# Minibinder mutations against an SCP2 domain-containing protein

The target is an SCP2 domain-containing protein from a Gammaproteobacteria bacterium.

Target sequence: MNTLIERLNADDMLSRHGAYYTTQIAIVSGDDTTCFDIKEGKISRLDSESPDGGFSLIGSRDAWDRYCADVPPPEFNELGAMLGTGHVTVKGEMSVMQSNFMFVRRLVELWREDRIEVQRGHNK

Starting binder, 66 residues: MTKEEKAKELEKLAKEVQQTGDETKFVEFLKEQGITSPEKIKALLEMVEGDSRDAAGLFLFMLKNQ

A model of the two together, with the target as the first chain:
Amino acid sequence: MNTLIERLNADDMLSRHGAYYTTQIAIVSGDDTTCFDIKEGKISRLDSESPDGGFSLIGSRDAWDRYCADVPPPEFNELGAMLGTGHVTVKGEMSVMQSNFMFVRRLVELWREDRIEVQRGHNK
Amino acid sequence: MTKEEKAKELEKLAKEVQQTGDETKFVEFLKEQGITSPEKIKALLEMVEGDSRDAAGLFLFMLKNQ
Repeated sequence: MNTLIERLNADDMLSRHGAYYTTQIAIVSGDDTTCFDIKEGKISRLDSESPDGGFSLIGSRDAWDRYCADVPPPEFNELGAMLGTGHVTVKGEMSVMQSNFMFVRRLVELWREDRIEVQRGHNK
Repeated sequence: MTKEEKAKELEKLAKEVQQTGDETKFVEFLKEQGITSPEKIKALLEMVEGDSRDAAGLFLFMLKNQ
């Protein structure tokens, strides 16, 4: 079973969209933060609570849990929808997110899949 | 039009881009809404190639953060 970081670096969409993308991205679910460093599409995990540069995608635990449901409800089914309705907000360099949203969306989708796998492991 | 109605209109225009390949009305609508940055327009067009609903969500975010 591959780690999240191994899956991210193996993903074709992230490789293609990320070739010239260098930033830091945090996903903040309530008090739980997952922070990534991206250097020309190469992804590693940071132990930091916040990015140094880049941006954070901030939502409540409940909002991200709805996004991570097997069948997410409307407003929580896609990152764009959550941003548009305000369930997820952006702190930091908003233009960096907007300039390569396809990368950001795919990163969050794979993060979701990892959380679902962890959750299913806990429920066994 | 409300921001939500504008997002629905953009979704319609995105579907037209998917069907015809003609981006003119889509880009013109964005400019009418004050979204004139080439970087922002490019980001929205890239999402149309994937899913028109995602484009509408990001557009709504952009309108709310102008």

All structures are computed, and every binding outcome comes from a prediction about the interface rather than a measurement.

## Mutant 1: Arg53→Asp

Arg53→Asp makes predicted binding stronger. The binder's loop arginine only grazes target Glu78, and the aspartate puts a like charge near it, so the local chemistry does not explain the gain. Binder Leu60 loses its contact with target Gly84, while binder Asp54 gains a hydrogen bond to the backbone of target Gly80, which may be the benefit. This mutant becomes the working design.

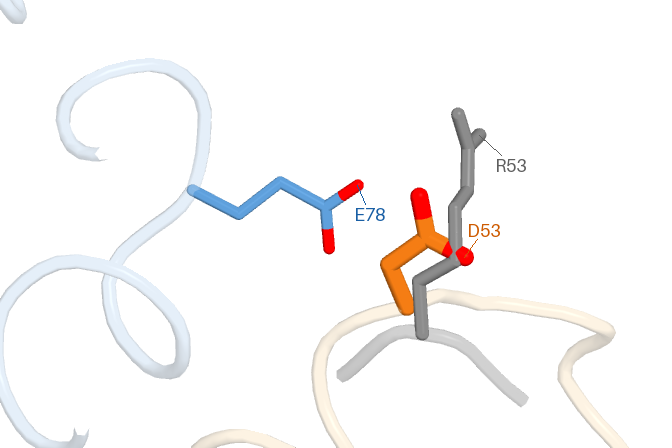
Arg53→Asp beside target Glu78, with the old side chain gray, the new one orange and target residues blue. In every panel, a dashed line is a polar contact in that particular model; only those that persist from model to model count as bonds in the text.

## Mutant 2: Glu39→Asn and Leu58→Phe

Relative to the working design, Glu39→Asn with Leu58→Phe gives a better predicted binder. In helix 4, Leu58 touches only target Phe101; the larger ring also reaches Gln98, and its backbone hydrogen-bonds to that of target Gly80. In helix 3, Asn39 settles against target Ser99, which the glutamate hardly reached. Binder Lys40 now hydrogen-bonds to target Gln98, and binder Ala43 meets target Met102. Broader contact from both helices is a likely reason, and both mutations are carried forward.

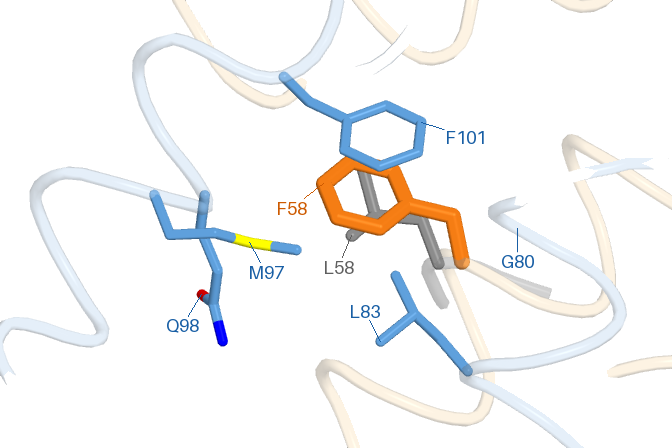
Leu58→Phe with target Gly80, Leu83, Met97, Gln98 and Phe101.

## Mutant 3: Glu46→Phe and Met47→Ile

The modelled interface after Glu46→Phe and Met47→Ile is much less stable. Phe46 keeps the glutamate's contact with target Met102 and adds Met13. Ile47 retains target Phe101 but loses Met102, perhaps because a branched side chain lacks methionine's reach. Either helix 3 mutation could be responsible, and neither is kept.

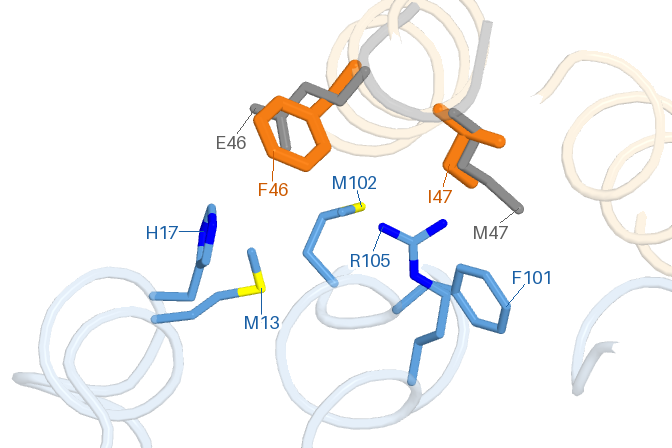
Met47→Ile and Glu46→Phe with target Met13, His17, Phe101, Met102 and Arg105.

## Mutant 4: Phe61→Leu

Phe61→Leu yields a binder predicted to grip the target far less firmly. The helix 4 phenylalanine lies against target Leu83, Val90, Met94, Met97 and Gln98, a largely hydrophobic patch. With leucine, no reliable bound arrangement emerges. Hydrophobicity alone seems insufficient here: the patch probably needs the size and flat shape of the ring. Phe61 stays.

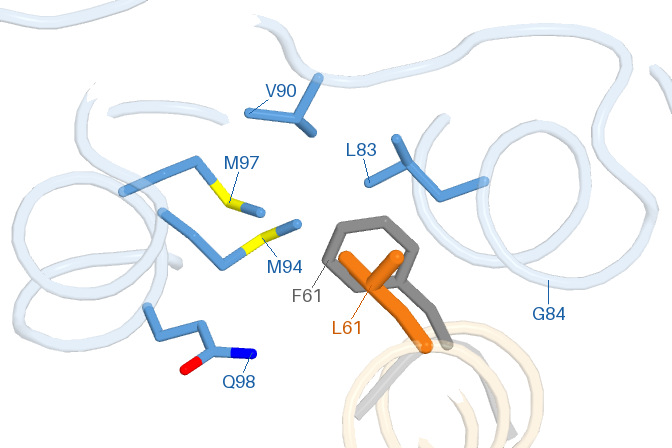
Phe61→Leu with target Leu83, Gly84, Val90, Met94, Met97 and Gln98.

## Mutant 5: Glu49→Lys and Phe58→Leu

Glu49→Lys with Phe58→Leu makes computed binding much weaker. Binder position 49 has no lasting target contact with either charge. Leu58 keeps target Phe101 but gives up Gln98 and the backbone bond to Gly80, and binder Ala43 leaves target Met102. This undoes several gains of mutant 2 and points to the missing ring, although the charge reversal may contribute. Both mutations are dropped.

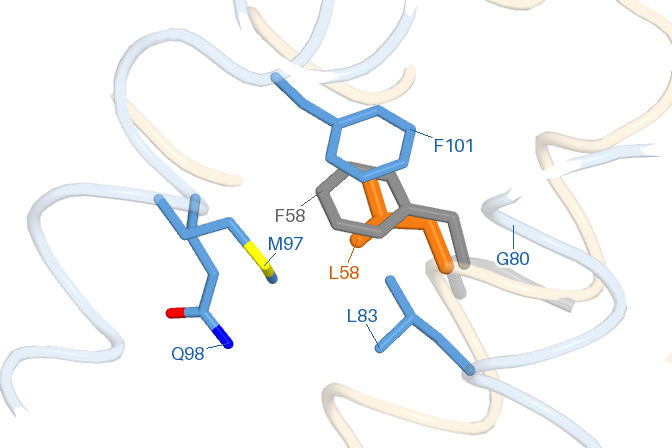
Phe58→Leu with target Gly80, Leu83, Met97, Gln98 and Phe101.

## Mutant 6: Lys40→His

Compared with the working design, Lys40→His is expected to be a poorer binder. Histidine still rests on target Gln98 but loses lysine's hydrogen bond to it, and binder Met62 loses touch with the same glutamine. A long, flexible donor apparently reaches this polar partner from helix 3 better than a short ring does. Lys40 is retained.

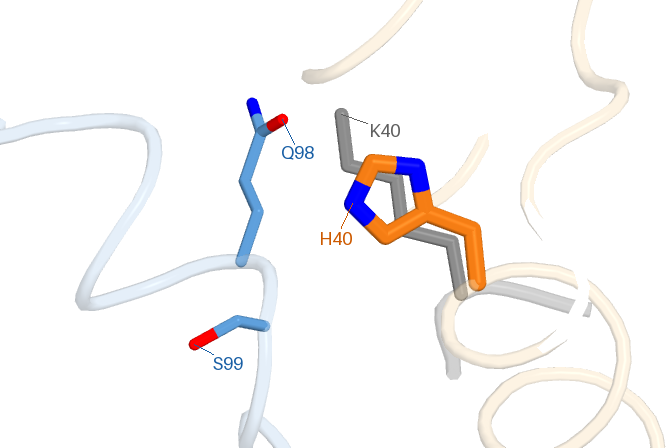
Lys40→His with target Gln98 and Ser99.

## Mutant 7: Phe58→Tyr and Leu60→Tyr

With Phe58→Tyr and Leu60→Tyr, the predicted interface is less stable. Tyr58 holds on to target Gly80 and Phe101 but trades Gln98 for Leu83, while Tyr60 simply inherits leucine's contact with target Gly84. Binder Phe61 and Met62 also lose target Gln98, suggesting that the added bulk shifts helix 4 away from it. Neither tyrosine is adopted.

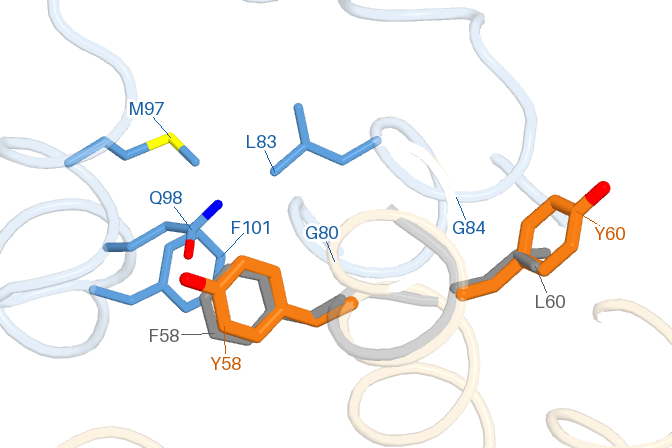
Phe58→Tyr and Leu60→Tyr with target Gly80, Leu83, Gly84, Met97, Gln98 and Phe101.

## Mutant 8: Gly57→Ala and Lys64→Arg

Gly57→Ala with Lys64→Arg yields a binder with a much looser modelled grip. Arg64 preserves lysine's hydrogen bond to the backbone of target Gly84, but Ala57 loses glycine's backbone bond to that residue. Binder Asp54 also loses its bond to target Gly80, and binder Ala43 leaves target Met102. Even a methyl group may crowd such a close approach between helices, though the alanine is not tested alone. The working design is unchanged.

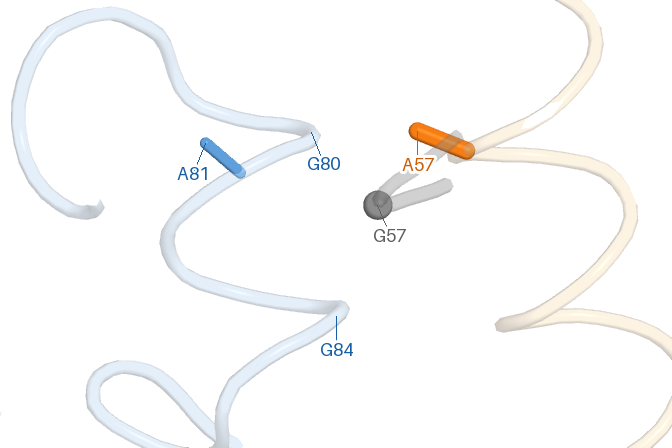
Gly57→Ala with target Gly80, Ala81 and Gly84.

## Mutant 9: Gln19→Glu

Gln19→Glu makes binding stronger in the prediction. This binder position, in helix 1, has no persistent target contact before or after, so the contacts offer no explanation. Glu19 joins the working design.

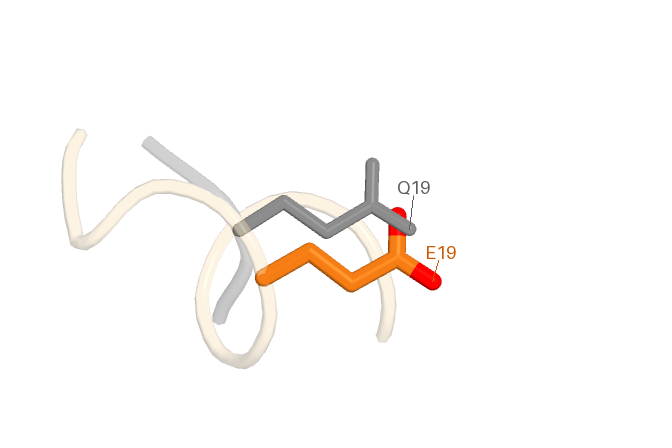
Gln19→Glu, with no target residue close enough to be drawn.

## Mutant 10: Asn39→Tyr and Lys40→Leu

Against the working design, Asn39→Tyr with Lys40→Leu makes a far poorer predicted binder. Tyr39 loses asparagine's contact with target Ser99. Leu40 cannot hydrogen-bond through its side chain and only brushes target Gln98, and binder Glu46 comes away from target Met102. This polar stretch of the target seems ill suited to hydrophobic replacements, and both are discarded.

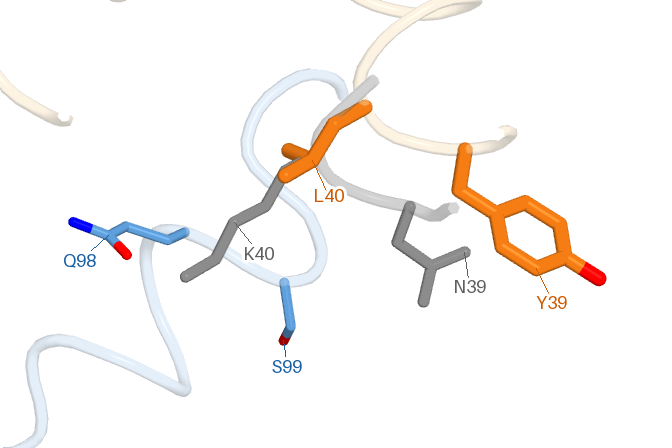
Asn39→Tyr and Lys40→Leu with target Gln98 and Ser99.

## Mutant 11: Asp51→Glu and Leu60→Phe

The computed interface after Asp51→Glu and Leu60→Phe is less stable. Lengthening the binder's loop residue removes its hydrogen bond to target Asn77, along with its proximity to the like charge of Glu78. Phe60 loses leucine's contact with target Gly84. Binder Asp54 gains packing on target Gly80 and Ala81, but binder Gly57 and Phe58 lose their backbone bonds to the target. The lost bonds plausibly outweigh the gain, and neither mutation is kept.

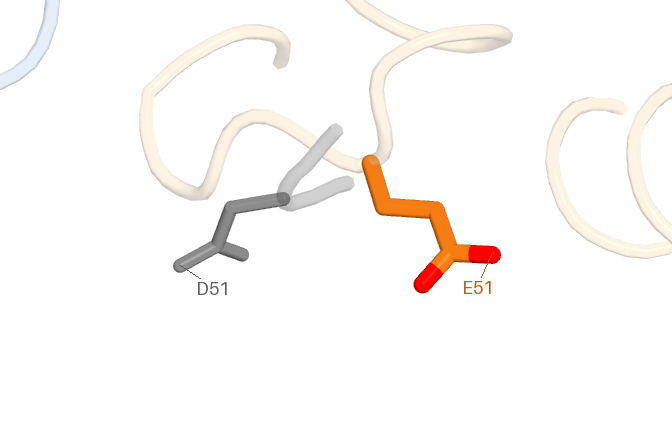
Asp51→Glu, with the old binder laid onto the new pose and no target residue near enough to draw.

## Mutant 12: Ala43→Val and Leu60→Asp

Ala43→Val with Leu60→Asp yields a binder predicted to grip more firmly. Alanine touches only target Met102, whereas valine spans Ser99, Phe101 and Met102. Asp60 has little contact with target Gly84, where leucine was packed. Binder Lys40 and Ser52 gain hydrogen bonds to target Ser95 and Arg105, respectively, while binder Asn39 and Asp51 lose their contacts. Fuller packing by valine is an appealing explanation, but the two effects are not separated here. Both mutations enter the working design.

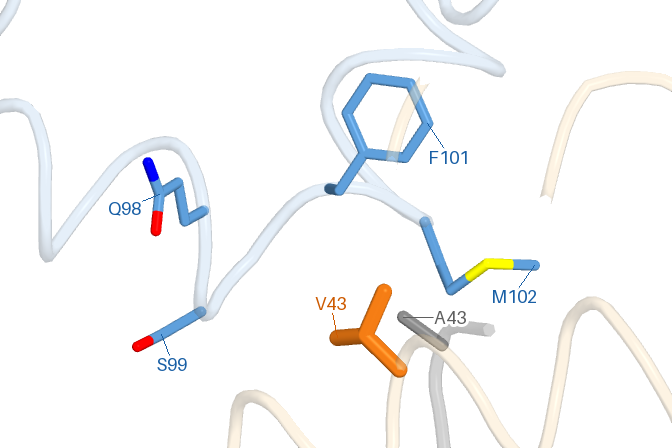
Ala43→Val with target Gln98, Ser99, Phe101 and Met102.

## Mutant 13: Phe61→His and Lys64→Gln

Phe61→His with Lys64→Gln makes predicted binding much weaker, and the mutant has no dependable docked position. Histidine brings a smaller, polar ring to the patch around target Val90 and Met94, while glutamine shortens the donor that reached the backbone of target Gly84. Either could unsettle helix 4, and neither is carried forward.

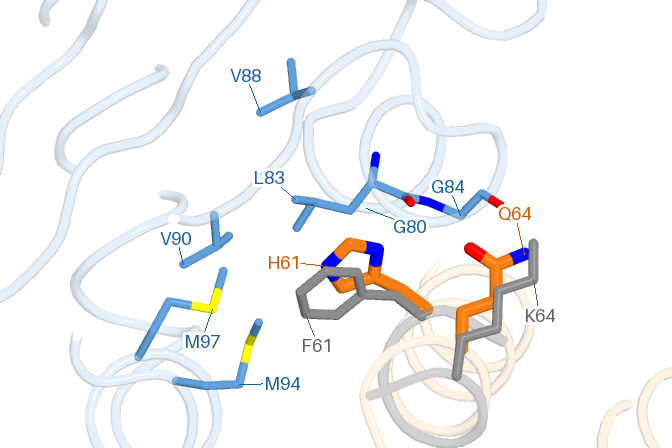
Phe61→His and Lys64→Gln, laid onto the earlier design's pose, with target Gly80, Leu83, Gly84, Val88, Val90, Met94 and Met97.

## Mutant 14: Asp54→Ala and Phe61→His

Relative to the working design, Asp54→Ala with Phe61→His gives a poorer binder in the model. Ala54 still touches target Glu78 and is no longer repelled by it, but forfeits the salt bridge to Arg105 and the bond to Gly80. Binder Ser52 loses target Arg105 too. His61 keeps most of phenylalanine's contacts and hydrogen-bonds to target Gln98, yet misses Val90. The new bond apparently cannot cover these losses, so both mutations are set aside.

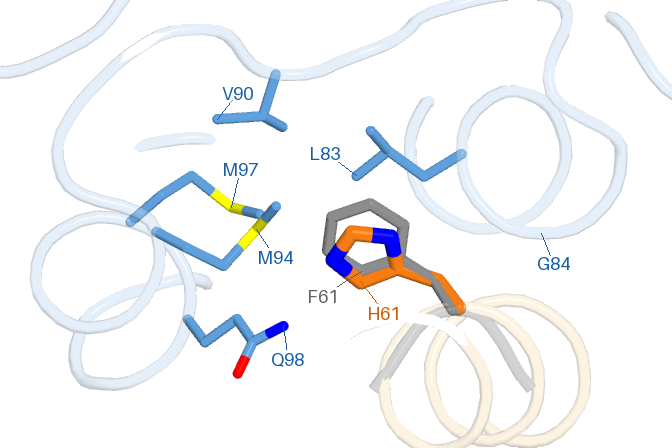
Phe61→His with target Leu83, Gly84, Val90, Met94, Met97 and Gln98.

## Mutant 15: Val43→Ser and Asp54→Ala

After Val43→Ser and Asp54→Ala, the interface is expected to be far less stable. Serine only skims target Phe101 and Met102, and Ala54 again lacks the links to target Arg105 and Gly80. Binder Met47 gains target Met102, but binder Lys40 and Ser52 lose target Ser95 and Arg105. Hydrophobic packing and polar anchoring both appear to suffer, and the working design stands.

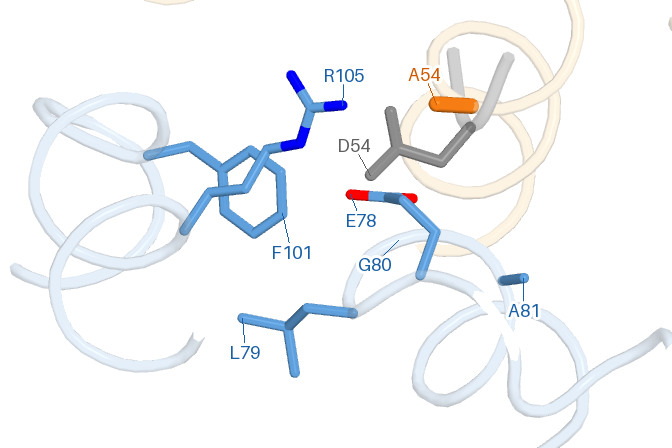
Asp54→Ala with target Glu78, Leu79, Gly80, Ala81, Phe101 and Arg105.

## Mutant 16: Asp51→Pro

Asp51→Pro yields a binder whose computed grip is much less firm. Neither residue makes steady target contact in this background, but neighboring binder Ser52 switches its hydrogen bond from target Arg105 to Glu78, and binder Asp54 moves off Glu78. Proline's restricted backbone probably reshapes the loop, at a cost that new contacts with target Ser99 and Gly80 do not repay. Asp51 stays.

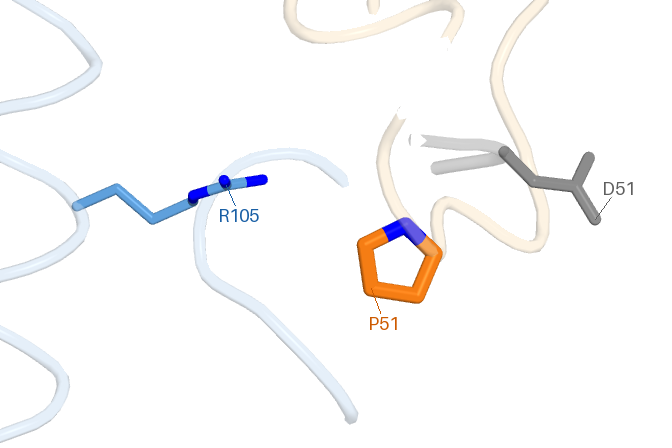
Asp51→Pro near target Arg105, with the old binder laid onto the new pose.

## Mutant 17: Val43→Ser and Phe61→His

Val43→Ser with Phe61→His makes modelled binding far weaker, with no trustworthy placement on the target. Binder helices 3 and 4 each exchange a hydrophobic side chain for a polar one, plausibly weakening the hold on target Phe101 and Met102 and on the Val90 patch at once. Neither mutation is kept.

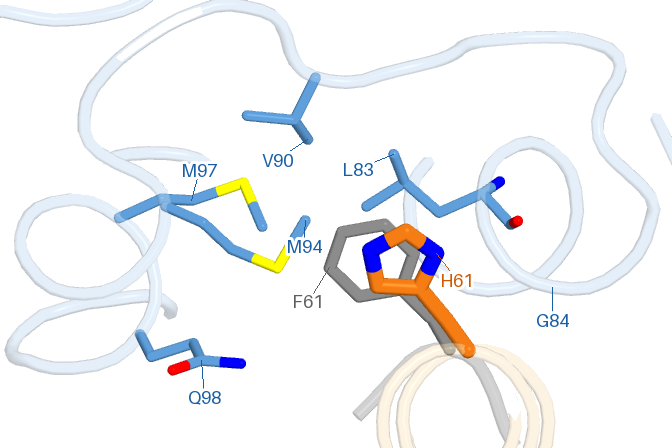
Phe61→His with target Leu83, Gly84, Val90, Met94, Met97 and Gln98.

## Mutant 18: Val43→Ser and Met47→Leu

Compared with the working design, Val43→Ser with Met47→Leu is predicted to be a poorer binder. Ser43 replaces valine's packing with hydrogen bonds to the target backbone at Gln98, Ser99 and Phe101. Leu47 keeps target Phe101 and adds Met102, and binder Asn39 regains target Ser99. However, binder Phe58 loses target Leu83, and binder Asn65 loses its bond to target Gln98. The new contacts seem an incomplete substitute, and the pair is dropped.

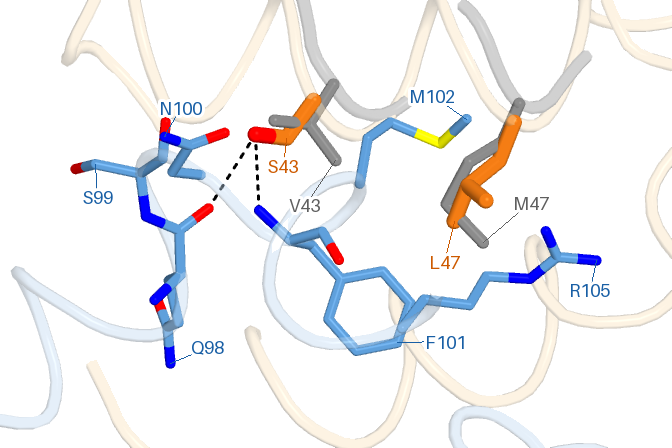
Val43→Ser and Met47→Leu with target Gln98, Ser99, Asn100, Phe101, Met102 and Arg105.

## Mutant 19: Val43→Ser

The predicted interface after Val43→Ser alone is much less stable. Of valine's three target partners, serine retains just a glancing contact with Phe101. Binder Ser52, Asp54 and Phe58 also lose contacts with target Arg105, Gly80 and Leu83, respectively. Valine's nonpolar bulk therefore seems to help seat the wider interface, and the milder loss in mutant 18 suggests that Leu47 partly compensates for its absence. Val43 stays.

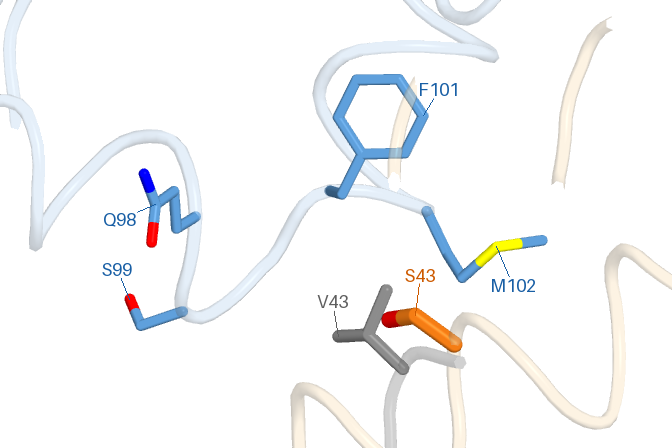
Val43→Ser with target Gln98, Ser99, Phe101 and Met102.

## The resulting design

The best design overall is mutant 12, which carries Gln19→Glu, Glu39→Asn, Ala43→Val, Arg53→Asp, Leu58→Phe and Leu60→Asp. Its modelled interface is confident, and it is predicted to bind far better than the starting binder.

Final sequence: MTKEEKAKELEKLAKEVQETGDETKFVEFLKEQGITSPNKIKVLLEMVEGDSDDAAGFFDFMLKNQ

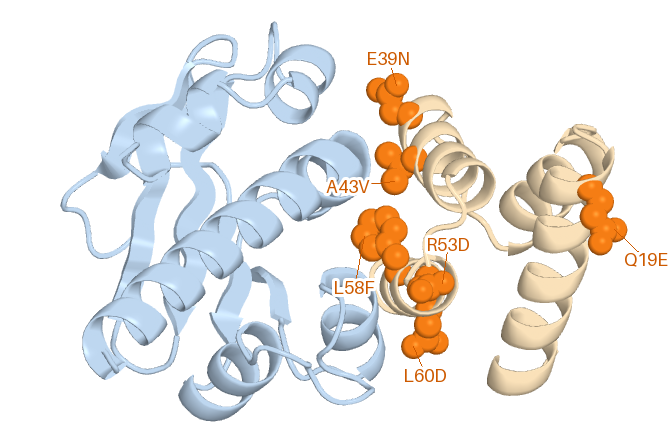
The whole final complex, with the target pale blue, the binder pale orange and side chains that differ from the start as orange spheres.

## What this target wants from a binder

The predictions favor a hydrophobic center supplied by binder helices 3 and 4. Phe61 covers target Leu83, Val90, Met94, Met97 and Gln98, while Phe58 bridges from Leu83 to Phe101. Position 43 favors a compact nonpolar side chain, valine, against target Phe101 and Met102, with binder Met47 also on Phe101.

Around this center, they favor well-placed polar groups. Binder Lys40 is a long donor to target Ser95 and Gln98, and binder Lys64 reaches the backbone of target Gly84. In the binder's loop, Ser52 and Asp54 hold target Arg105, the aspartate doing so despite nearby target Glu78.

The clearest mutations to avoid, each tested alone, are leucine at binder position 61, serine at 43, proline at 51 and histidine at 40. Paired mutations also argue, less directly, against histidine at 61, leucine or tyrosine at 58, alanine at 54 or 57, and aromatic rings at 60.